The target is a PIN domain-containing protein from Chloroflexota.

Target sequence: MREMDSVVIDSSVLLSYKEGDLSAKKLIHDAIDESITISVSAYSLFVLSKSDSFDRKSEIGFLSLLKFINSISLTADMAMKAGYFYRSAYLDTNPYGQVDLFNLSEPNLDLVEDSVTCALAQNMGCSVISSRNNLLKDTDIEWIVLEEL

Starting minibinder sequence: DDEEEELIEEIEEGGDSFILDLLQQLAYRSARKAKEASDDDDDDDSEEEDTRILRKAFRSLLRNFLRELRKDEQ

Computed backbone of the complex, before any changes:
């Protein structure tokens, strides 16, 4: 049994909760019960909030939920760390060291979110729980896909 | 009261059932905190009283949710 006193989540977990996923529900219930500490970056909240399905009912609901989740601002230090994570994943995609200008013109927004999430997890010294696989392949950040709980 | 029932039906029909789950969990928390704050050594605590406390907490939370929702319908 893993001891998870504190974890970082991303927007995918919050969306999974909105969609009724049982594993996300259990995690959110534990946060409300204060048996686990959950943190989320402000960038992931932006990703959640920009969805076409995010209406006023969702906003009111999530604002209430956020009283039990640590919302972490994107500081300059965290942003620069996220930049390091992003560049590392980008080099793995281009193993010959060449920059593909076509790929640079169409940023992968999931990679941006994963980079910020990993930077936050590094700052807090805890694991990430997400509903999707980490696009950053060569980090020492423990990344747990929600179904594995 | 009729607005509360209409809201619940709208949420269930719209697939936003996570809101009801959230309000239920907040109600459980509120009811637990109220019971923990009681100084009474009353041995007459019953499932009926716990259910009443929980129902009251849920209705209060639902009314607050409605109030917030109405602010944006202008």
């Amino acid at each position: 049994m893993r001891e998870m006193d504190s974890v970082v989540i991303d927007s995918s977990v919050l969306l999974s909760y909105k969609e009724g996923d049982l594993s996300a529900k259990k995690l959110i219930h534990d946060a409300i019960d204060e048996s686990i500490t959950i943190s989320v970056s402000a960038y992931s909240l932006f990703v959640l909030s920009k969805s076409d399905s995010f209406d006023r009912k969702s906003e009111i609901g999530f604002l209430s939920l956020l009283k039990f989740i640590n919302s972490i601002s994107l500081t300059a230090d965290m942003a620069m760390k996220a930049g390091y994570f992003y560049r590392s994943a980008y080099l793995d995609t281009n193993p010959y060291g060449q920059v593909d200008l076509f790929n640079l013109s169409e940023p992968n927004l999931d990679l941006v979110e994963d980079s910020v999430t990993c930077a936050l997890a590094q700052n807090m010294g805890c694991s990430v729980i997400s509903s999707r696989n980490n696009l950053l392949k060569d980090t020492d950040i423990e990344w747990i896909v929600l179904e594995e709980l | 009261d009729d607005e509360e029932e209409e809201l619940i039906e709208e949420i269930e029909e719209g697939g936003d059932s996570f809101i009801l789950d959230l309000l239920q969990q907040l109600a459980y928390r509120s009811a637990r905190k109220a019971k923990e704050a009681s100084d009474d050594d009353d041995d007459d605590d019953s499932e009926e009283e716990d259910t009443r406390i929980l129902r009251k907490a849920f209705r209060s939370l639902l009314r607050n949710f409605l109030r917030e929702l109405r602010k944006d319908e202008q």

All structures and binding outcomes here are computed, and none has been tested by experiment.

## L7I, D16N and L22R

What do L7I, D16N and L22R do to the starting binder? Computed binding drops sharply, and the variant has no reliable placement on the target. The binder's L22, on helix 2, rests against target G61 and L65, so arginine probably forces a long, charged side chain into a nonpolar spot, though the other edits may contribute. The starting design remains the incumbent, the best so far and the base for new edits.

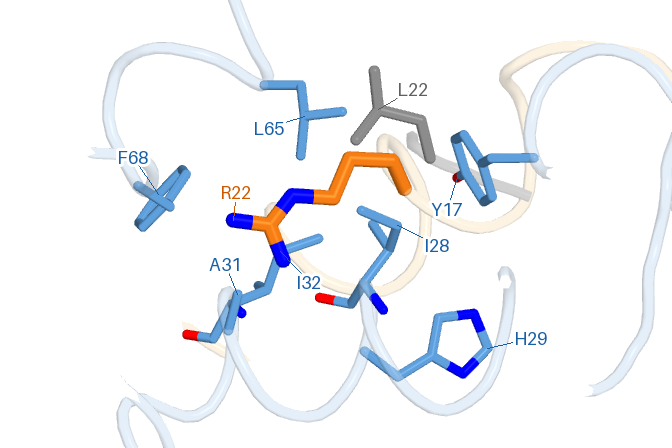
L22R near target Y17, L65 and F68, with the old side chain gray, the new one orange and target residues blue. These views use one predicted model apiece and draw its polar contacts as dashes; some don't hold up in repeat predictions, and the text doesn't count them.

## F18V, L22E and E68W

How do F18V, L22E and E68W fare? They come out far behind in the prediction, with no convincing bound structure. Valine has much less surface than the binder's F18 ring, which covers target Y17, K18, S58 and F62, and glutamate again puts a charge at binder position 22. Either could explain the loss, as could a bulky tryptophan beside target I60.

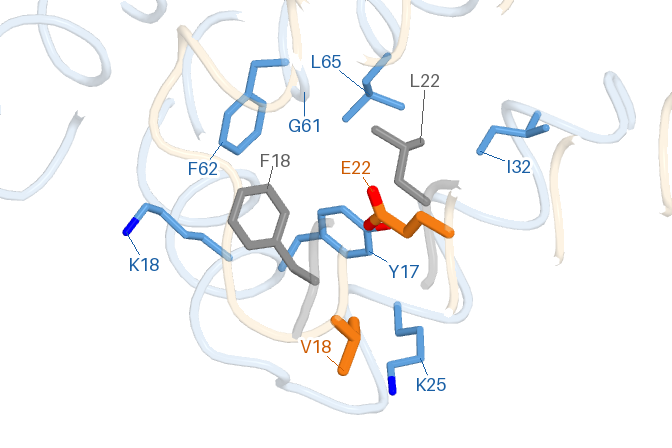
F18V and L22E with target Y17, K18, G61, F62 and L65.

## D16H and L26I

What happens with D16H and L26I? Computed binding goes up, and this variant becomes the incumbent. In the binder's loop, D16 sits near the similarly negative target D55. Histidine removes that repulsion, hydrogen bonds to target D55 and S58, and leans on K57. Binder I26 meets target I32 and F68 just as leucine does, so the histidine is the likelier cause, although neither edit is tested alone.

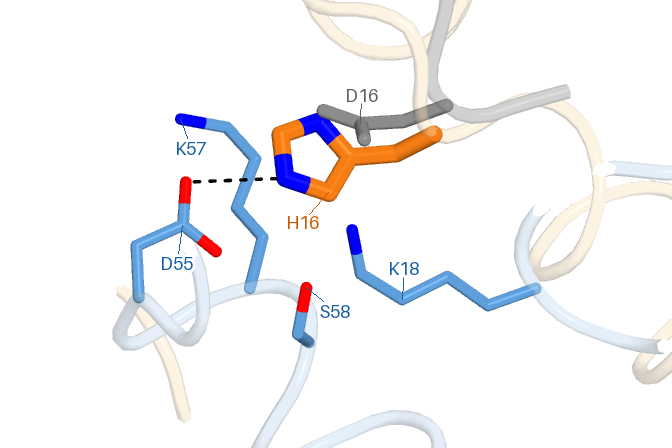
D16H beside target D55, K57 and S58.

## H16R and F65V

Where do H16R and F65V lead? The variant is predicted to bind worse and is set aside. Arginine forms a salt bridge with target D55 but gives up histidine's hydrogen bond to target S58. On helix 3, the binder's V65 still touches target I60 but no longer reaches K57. The new charge pair apparently cannot make up for what the two rings supply.

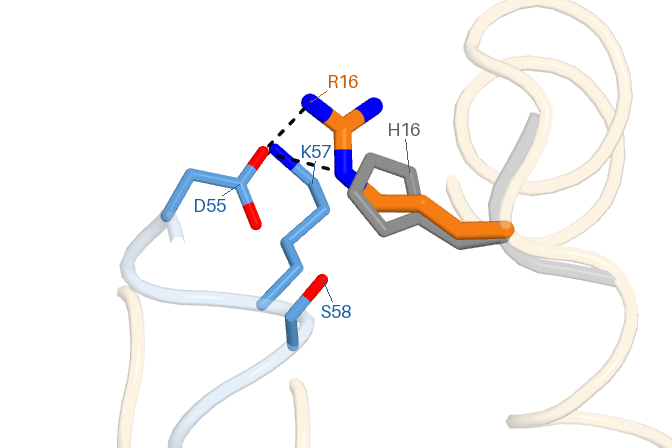
H16R with target D55, K57 and S58.

## F18W, D43G and L69Y

What about F18W, D43G and L69Y? This variant comes out ahead in the prediction, and all three edits join D16H and L26I in the incumbent.

Tryptophan keeps the phenylalanine's contacts and extends to target G61, where the lack of a side chain leaves room for a broad ring. On helix 3, tyrosine adds target R56 to leucine's contacts with K57 and I60, while the binder's loop position 43 has no lasting contact either way. Binder E10 loses its salt bridge to target K57, but binder E10, I11 and E13 gain backbone hydrogen bonds with that lysine. The larger rings and these bonds plausibly share the credit.

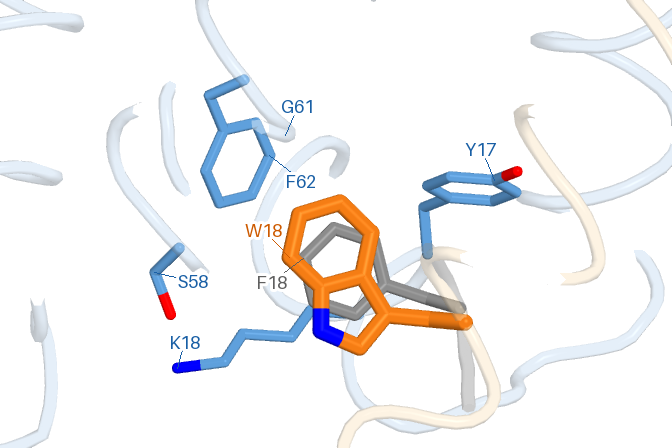
F18W among target Y17, K18, S58, G61 and F62.

## I19D and K33Y

How does the incumbent respond to I19D and K33Y? Computed binding falls steeply, no dependable complex emerges, and neither edit is kept. Binder I19 lies against target K57, and aspartate, despite its complementary charge, probably cannot replace that nonpolar packing. Tyrosine also removes the charge that binder K33 pairs with target E34.

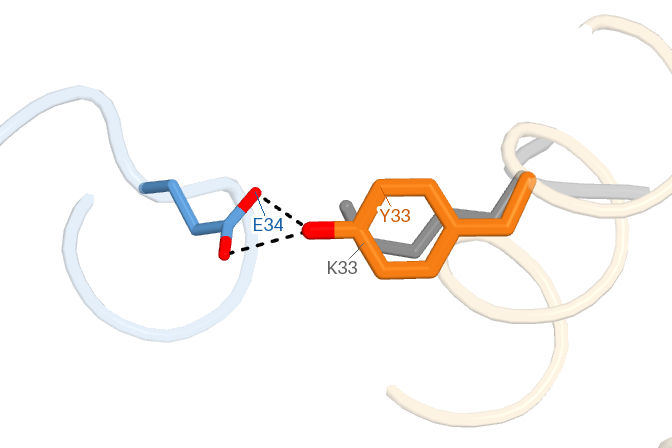
K33Y next to target E34.

## H16P and D72S

What follows from H16P and D72S? The variant is expected to be a weaker binder, so the incumbent stays. Proline cannot donate a hydrogen bond, and this loop position loses touch with target D55 and K57. At the end of helix 3, serine gives up the salt bridge to target R56. Both losses may count.

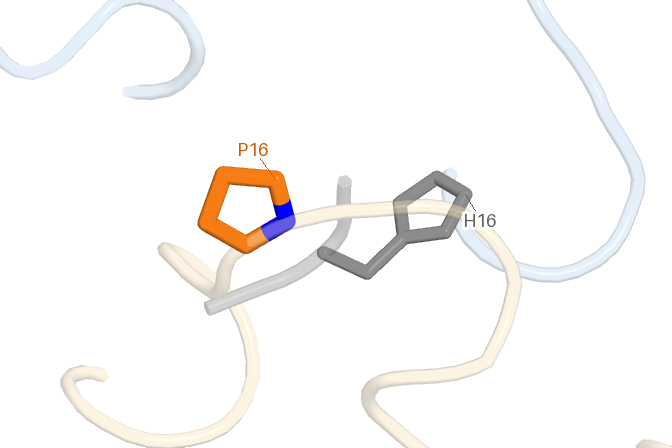
A close-up of H16P in the binder.

## I11Q, L23Y and L66V

Do I11Q, L23Y and L66V shift the balance? Computed binding goes down. The new tyrosine reaches target S64 and hydrogen bonds to it, and glutamine bonds to target K57. However, binder E10 and E13 lose their backbone bonds with that lysine, which may outweigh the gain. Binder position 66 makes no sustained target contact before or after.

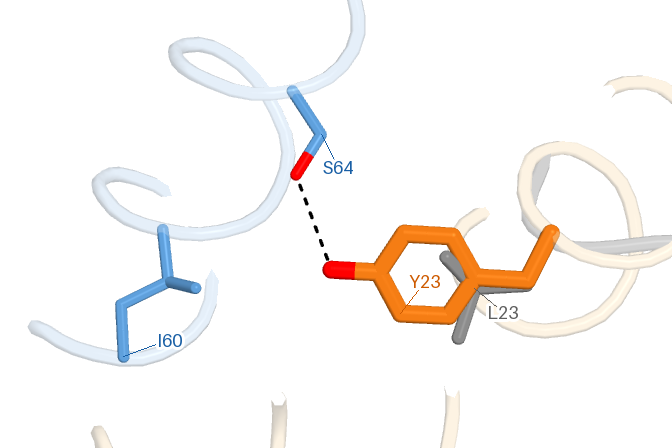
L23Y with target I60 and S64.

## H16P and L23Y

What if H16P is paired with L23Y? The pair is predicted to bind much worse. Tyrosine again finds target S64, but proline, though touching target K57, lacks histidine's bond to D55. Binder D21 also loses its salt bridge to target K25. Reaching S64 seems insufficient to offset the disruption of these polar contacts.

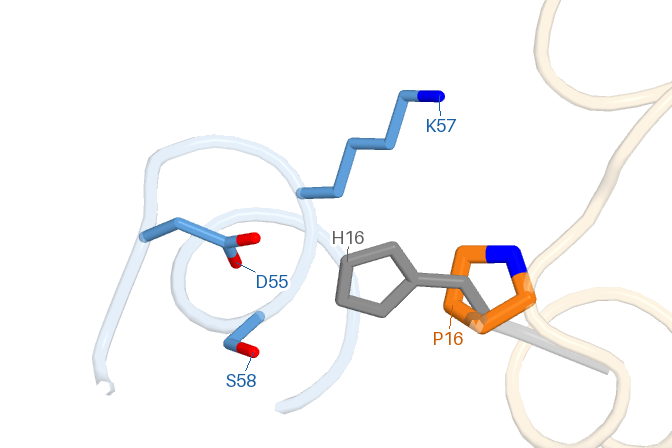
H16P alongside target D55, K57 and S58.

## I11Q, D40S and D72S

How do I11Q, D40S and D72S compare with the incumbent? They come out behind in the prediction. Binder S72 has a backbone hydrogen bond with target R56 in place of the salt bridge. As in the earlier I11Q variant, glutamine bonds to target K57 while binder E10 and E13 let go of it. Binder position 40 has no regular target contact, making the other two edits the likelier causes.

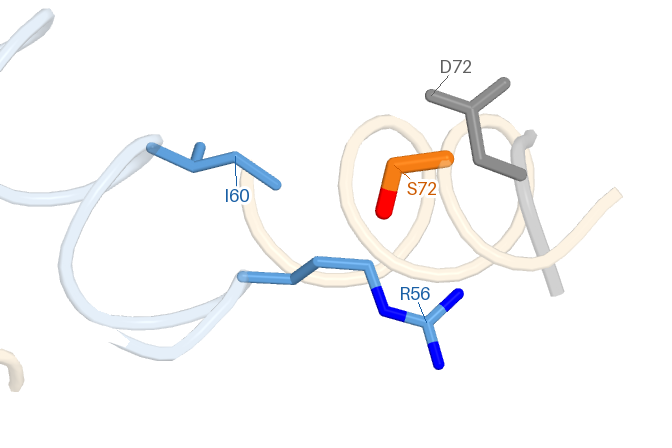
D72S near target R56 and I60.

## I19S, E68D and Y69F

What is the effect of I19S, E68D and Y69F? The variant is expected to be a far weaker binder, and its position on the target is uncertain. Each edit trims a side chain resting on the target patch formed by R56, K57 and I60. The result echoes the I19D variant, suggesting that a small polar residue suits binder position 19 poorly.

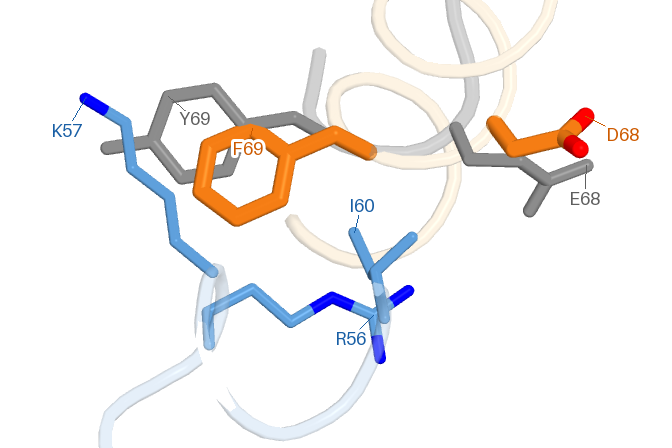
Y69F and E68D with target R56, K57 and I60.

## D21A, R32K and E68L

Where do D21A, R32K and E68L leave the design? It is predicted to bind worse. Binder D21 hydrogen bonds to target Y17 and H29 and pairs with K25, none of which alanine's methyl group can do. Lysine drops the arginine's bond to the backbone of target D33, while leucine retains contact with target I60. The lost polar contacts offer a reasonable explanation.

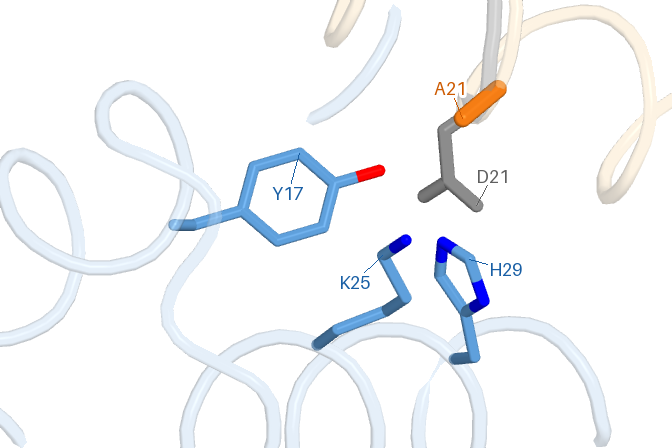
D21A facing target Y17, K25 and H29.

## Q25M, R32Q and E68Q

What comes of Q25M, R32Q and E68Q? Computed binding goes down by a wide margin. Methionine preserves the packing against target H29 and I32, but not glutamine's hydrogen bonds to H29 and D33. Binder Q32 also loses hold of target D33, while binder Q68 stays on target I60. This stretch of helix 2 appears to need hydrogen bonding as well as shape.

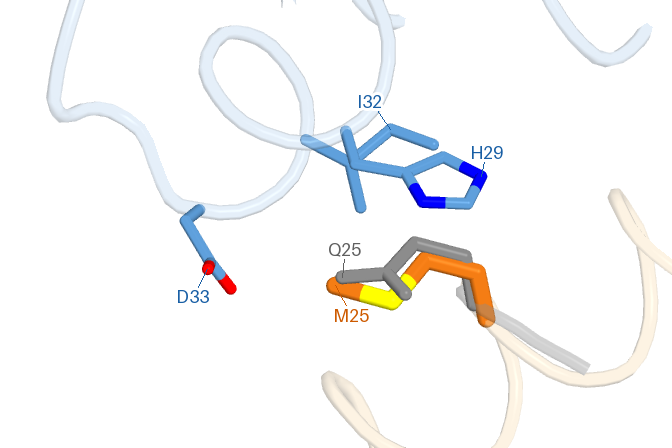
Q25M beside target H29, I32 and D33.

## I11Q, H16P and D72S

How do I11Q, H16P and D72S behave together? They finish far behind the incumbent in the prediction. Neither binder Q11 nor P16 holds a lasting target contact, and serine offers target R56 a hydrogen bond without a charge pair. The deficit is larger than with H16P and D72S alone, pointing to an added cost of I11Q in this setting.

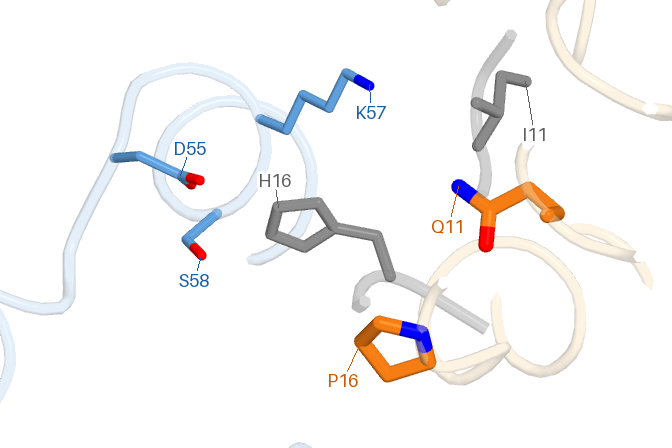
H16P and I11Q with target D55, K57 and S58.

## I19L and R29S

What changes with I19L and R29S? A much weaker binder is expected. Binder R29 lays its long side chain across target I32 and F68 and pairs its charge with E34. Serine keeps only the hydrogen bond to the backbone of target I32. Leucine still touches target K57, but the binder's backbone bonds with that lysine vanish, so the cost may arise at both sites.

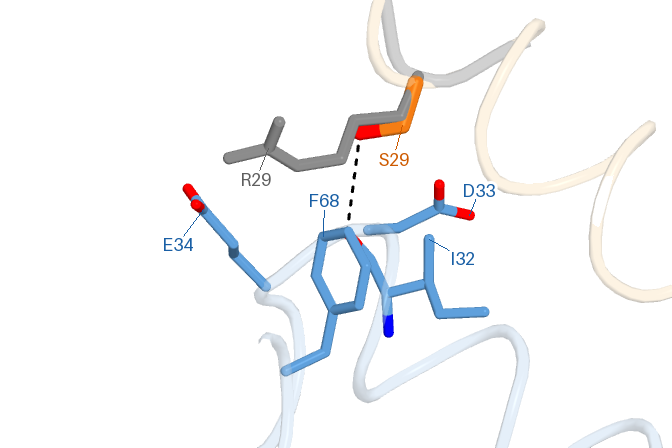
R29S with target I32, D33, E34 and F68.

## H16Q, I19Y and D21L

How does a variant with H16Q, I19Y and D21L do? It is predicted to bind far worse. Glutamine misses the bond to target D55, and tyrosine trades target K57 for G61 and S64. Leucine sits against target K25 and H29 without aspartate's hydrogen bonds or salt bridge. All three still touch the target, but probably with less suitable chemistry.

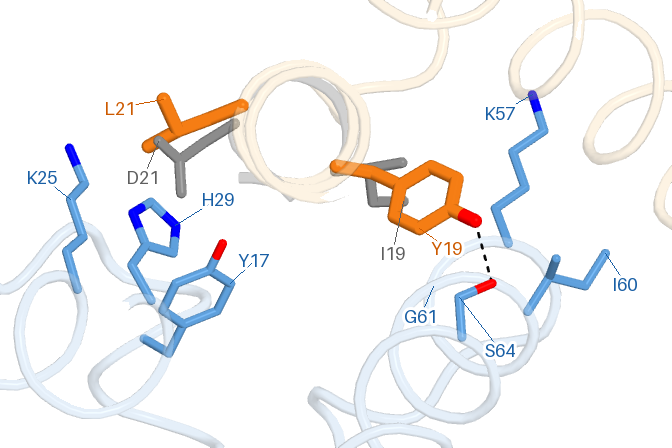
D21L and I19Y among target Y17, K25, H29, K57, G61 and S64.

## I19L, E68D and D72E

What do the chemically conservative edits I19L, E68D and D72E bring? Computed binding drops heavily. Leucine only grazes target K57 and G61, and the backbone bonds with K57 disappear. Aspartate stays on target I60. Binder E72 keeps the salt bridge to target R56 but comes close to the negative target E59. Side-chain length and branching seem to matter even when charge is preserved.

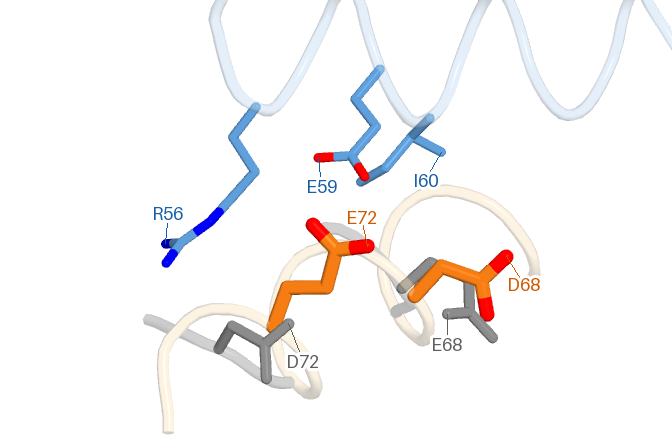
D72E and E68D near target R56, E59 and I60.

## E13D and E68M

Which way do E13D and E68M move the prediction? The variant comes out behind. Methionine touches target I60 as glutamate does, but the shorter binder D13 loses contact with target K57. Binder E10 and I11 also lose their backbone bonds there, with E10 returning to a salt bridge. That rearrangement may be the cost, though it also occurs without E13D.

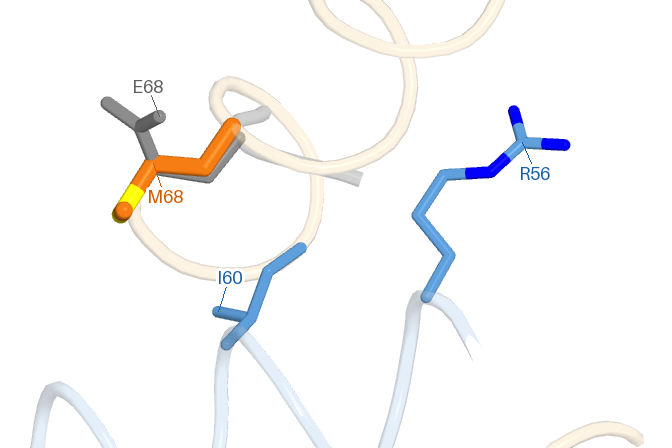
E68M beside target R56 and I60.

## R29Y and R32Q

What results from R29Y and R32Q? The variant is predicted to bind worse, and the incumbent stands. Tyrosine lies along target I32, D33 and E34, but it exchanges the E34 salt bridge for a hydrogen bond and misses target F68. Glutamine loses the bond to the backbone of target D33. A neutral ring looks like only a partial substitute for arginine.

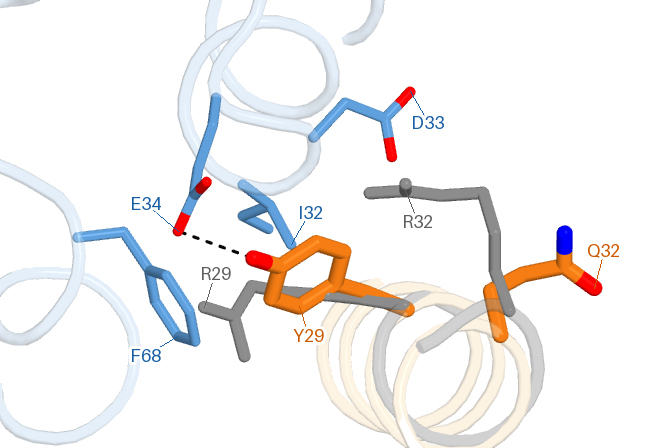
R29Y and R32Q with target I32, D33, E34 and F68.

## What this target wants

The best design overall carries D16H, F18W, L26I, D43G and L69Y, and is predicted to bind far better than the start.

Its sequence is: DDEEEELIEEIEEGGHSWILDLLQQIAYRSARKAKEASDDDDGDDSEEEDTRILRKAFRSLLRNFLREYRKDEQ

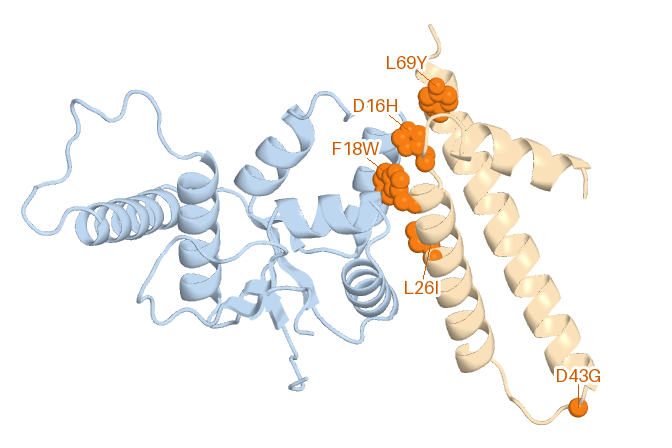
The whole final complex, with the target pale blue, the binder pale orange and side chains that differ from the start as orange spheres.

Because the edits come in groups, preferences at single positions are inferences. On binder helix 2, the predictions favor a nonpolar core: a large aromatic at 18 against target Y17, G61 and F62, isoleucine at 19 against target K57, leucine at 22 against target G61 and L65, and a branched hydrophobic residue at 26 against target I32 and F68. Beside that core they favor specific polar partners. Binder D21 serves target Y17, K25 and H29, binder Q25 and R32 bond to target D33, and binder R29 and K33 pair with target E34.

Around target D55 to I60, the favored binder has histidine at 16, aromatic rings at 65 and 69, and aspartate at 72 for target R56. It also keeps backbone hydrogen bonds between its E10, I11 and E13 and target K57. These disappear in many variants with lower computed binding, even after distant edits, for reasons the contacts do not reveal.

The predictions argue against charge at binder position 22, small polar residues at 19, aspartate or proline at 16, glutamine at 11, and nonpolar replacements at 21 or 25. They favor preserving the existing packing and hydrogen bonds over trading them for a new contact such as target S64.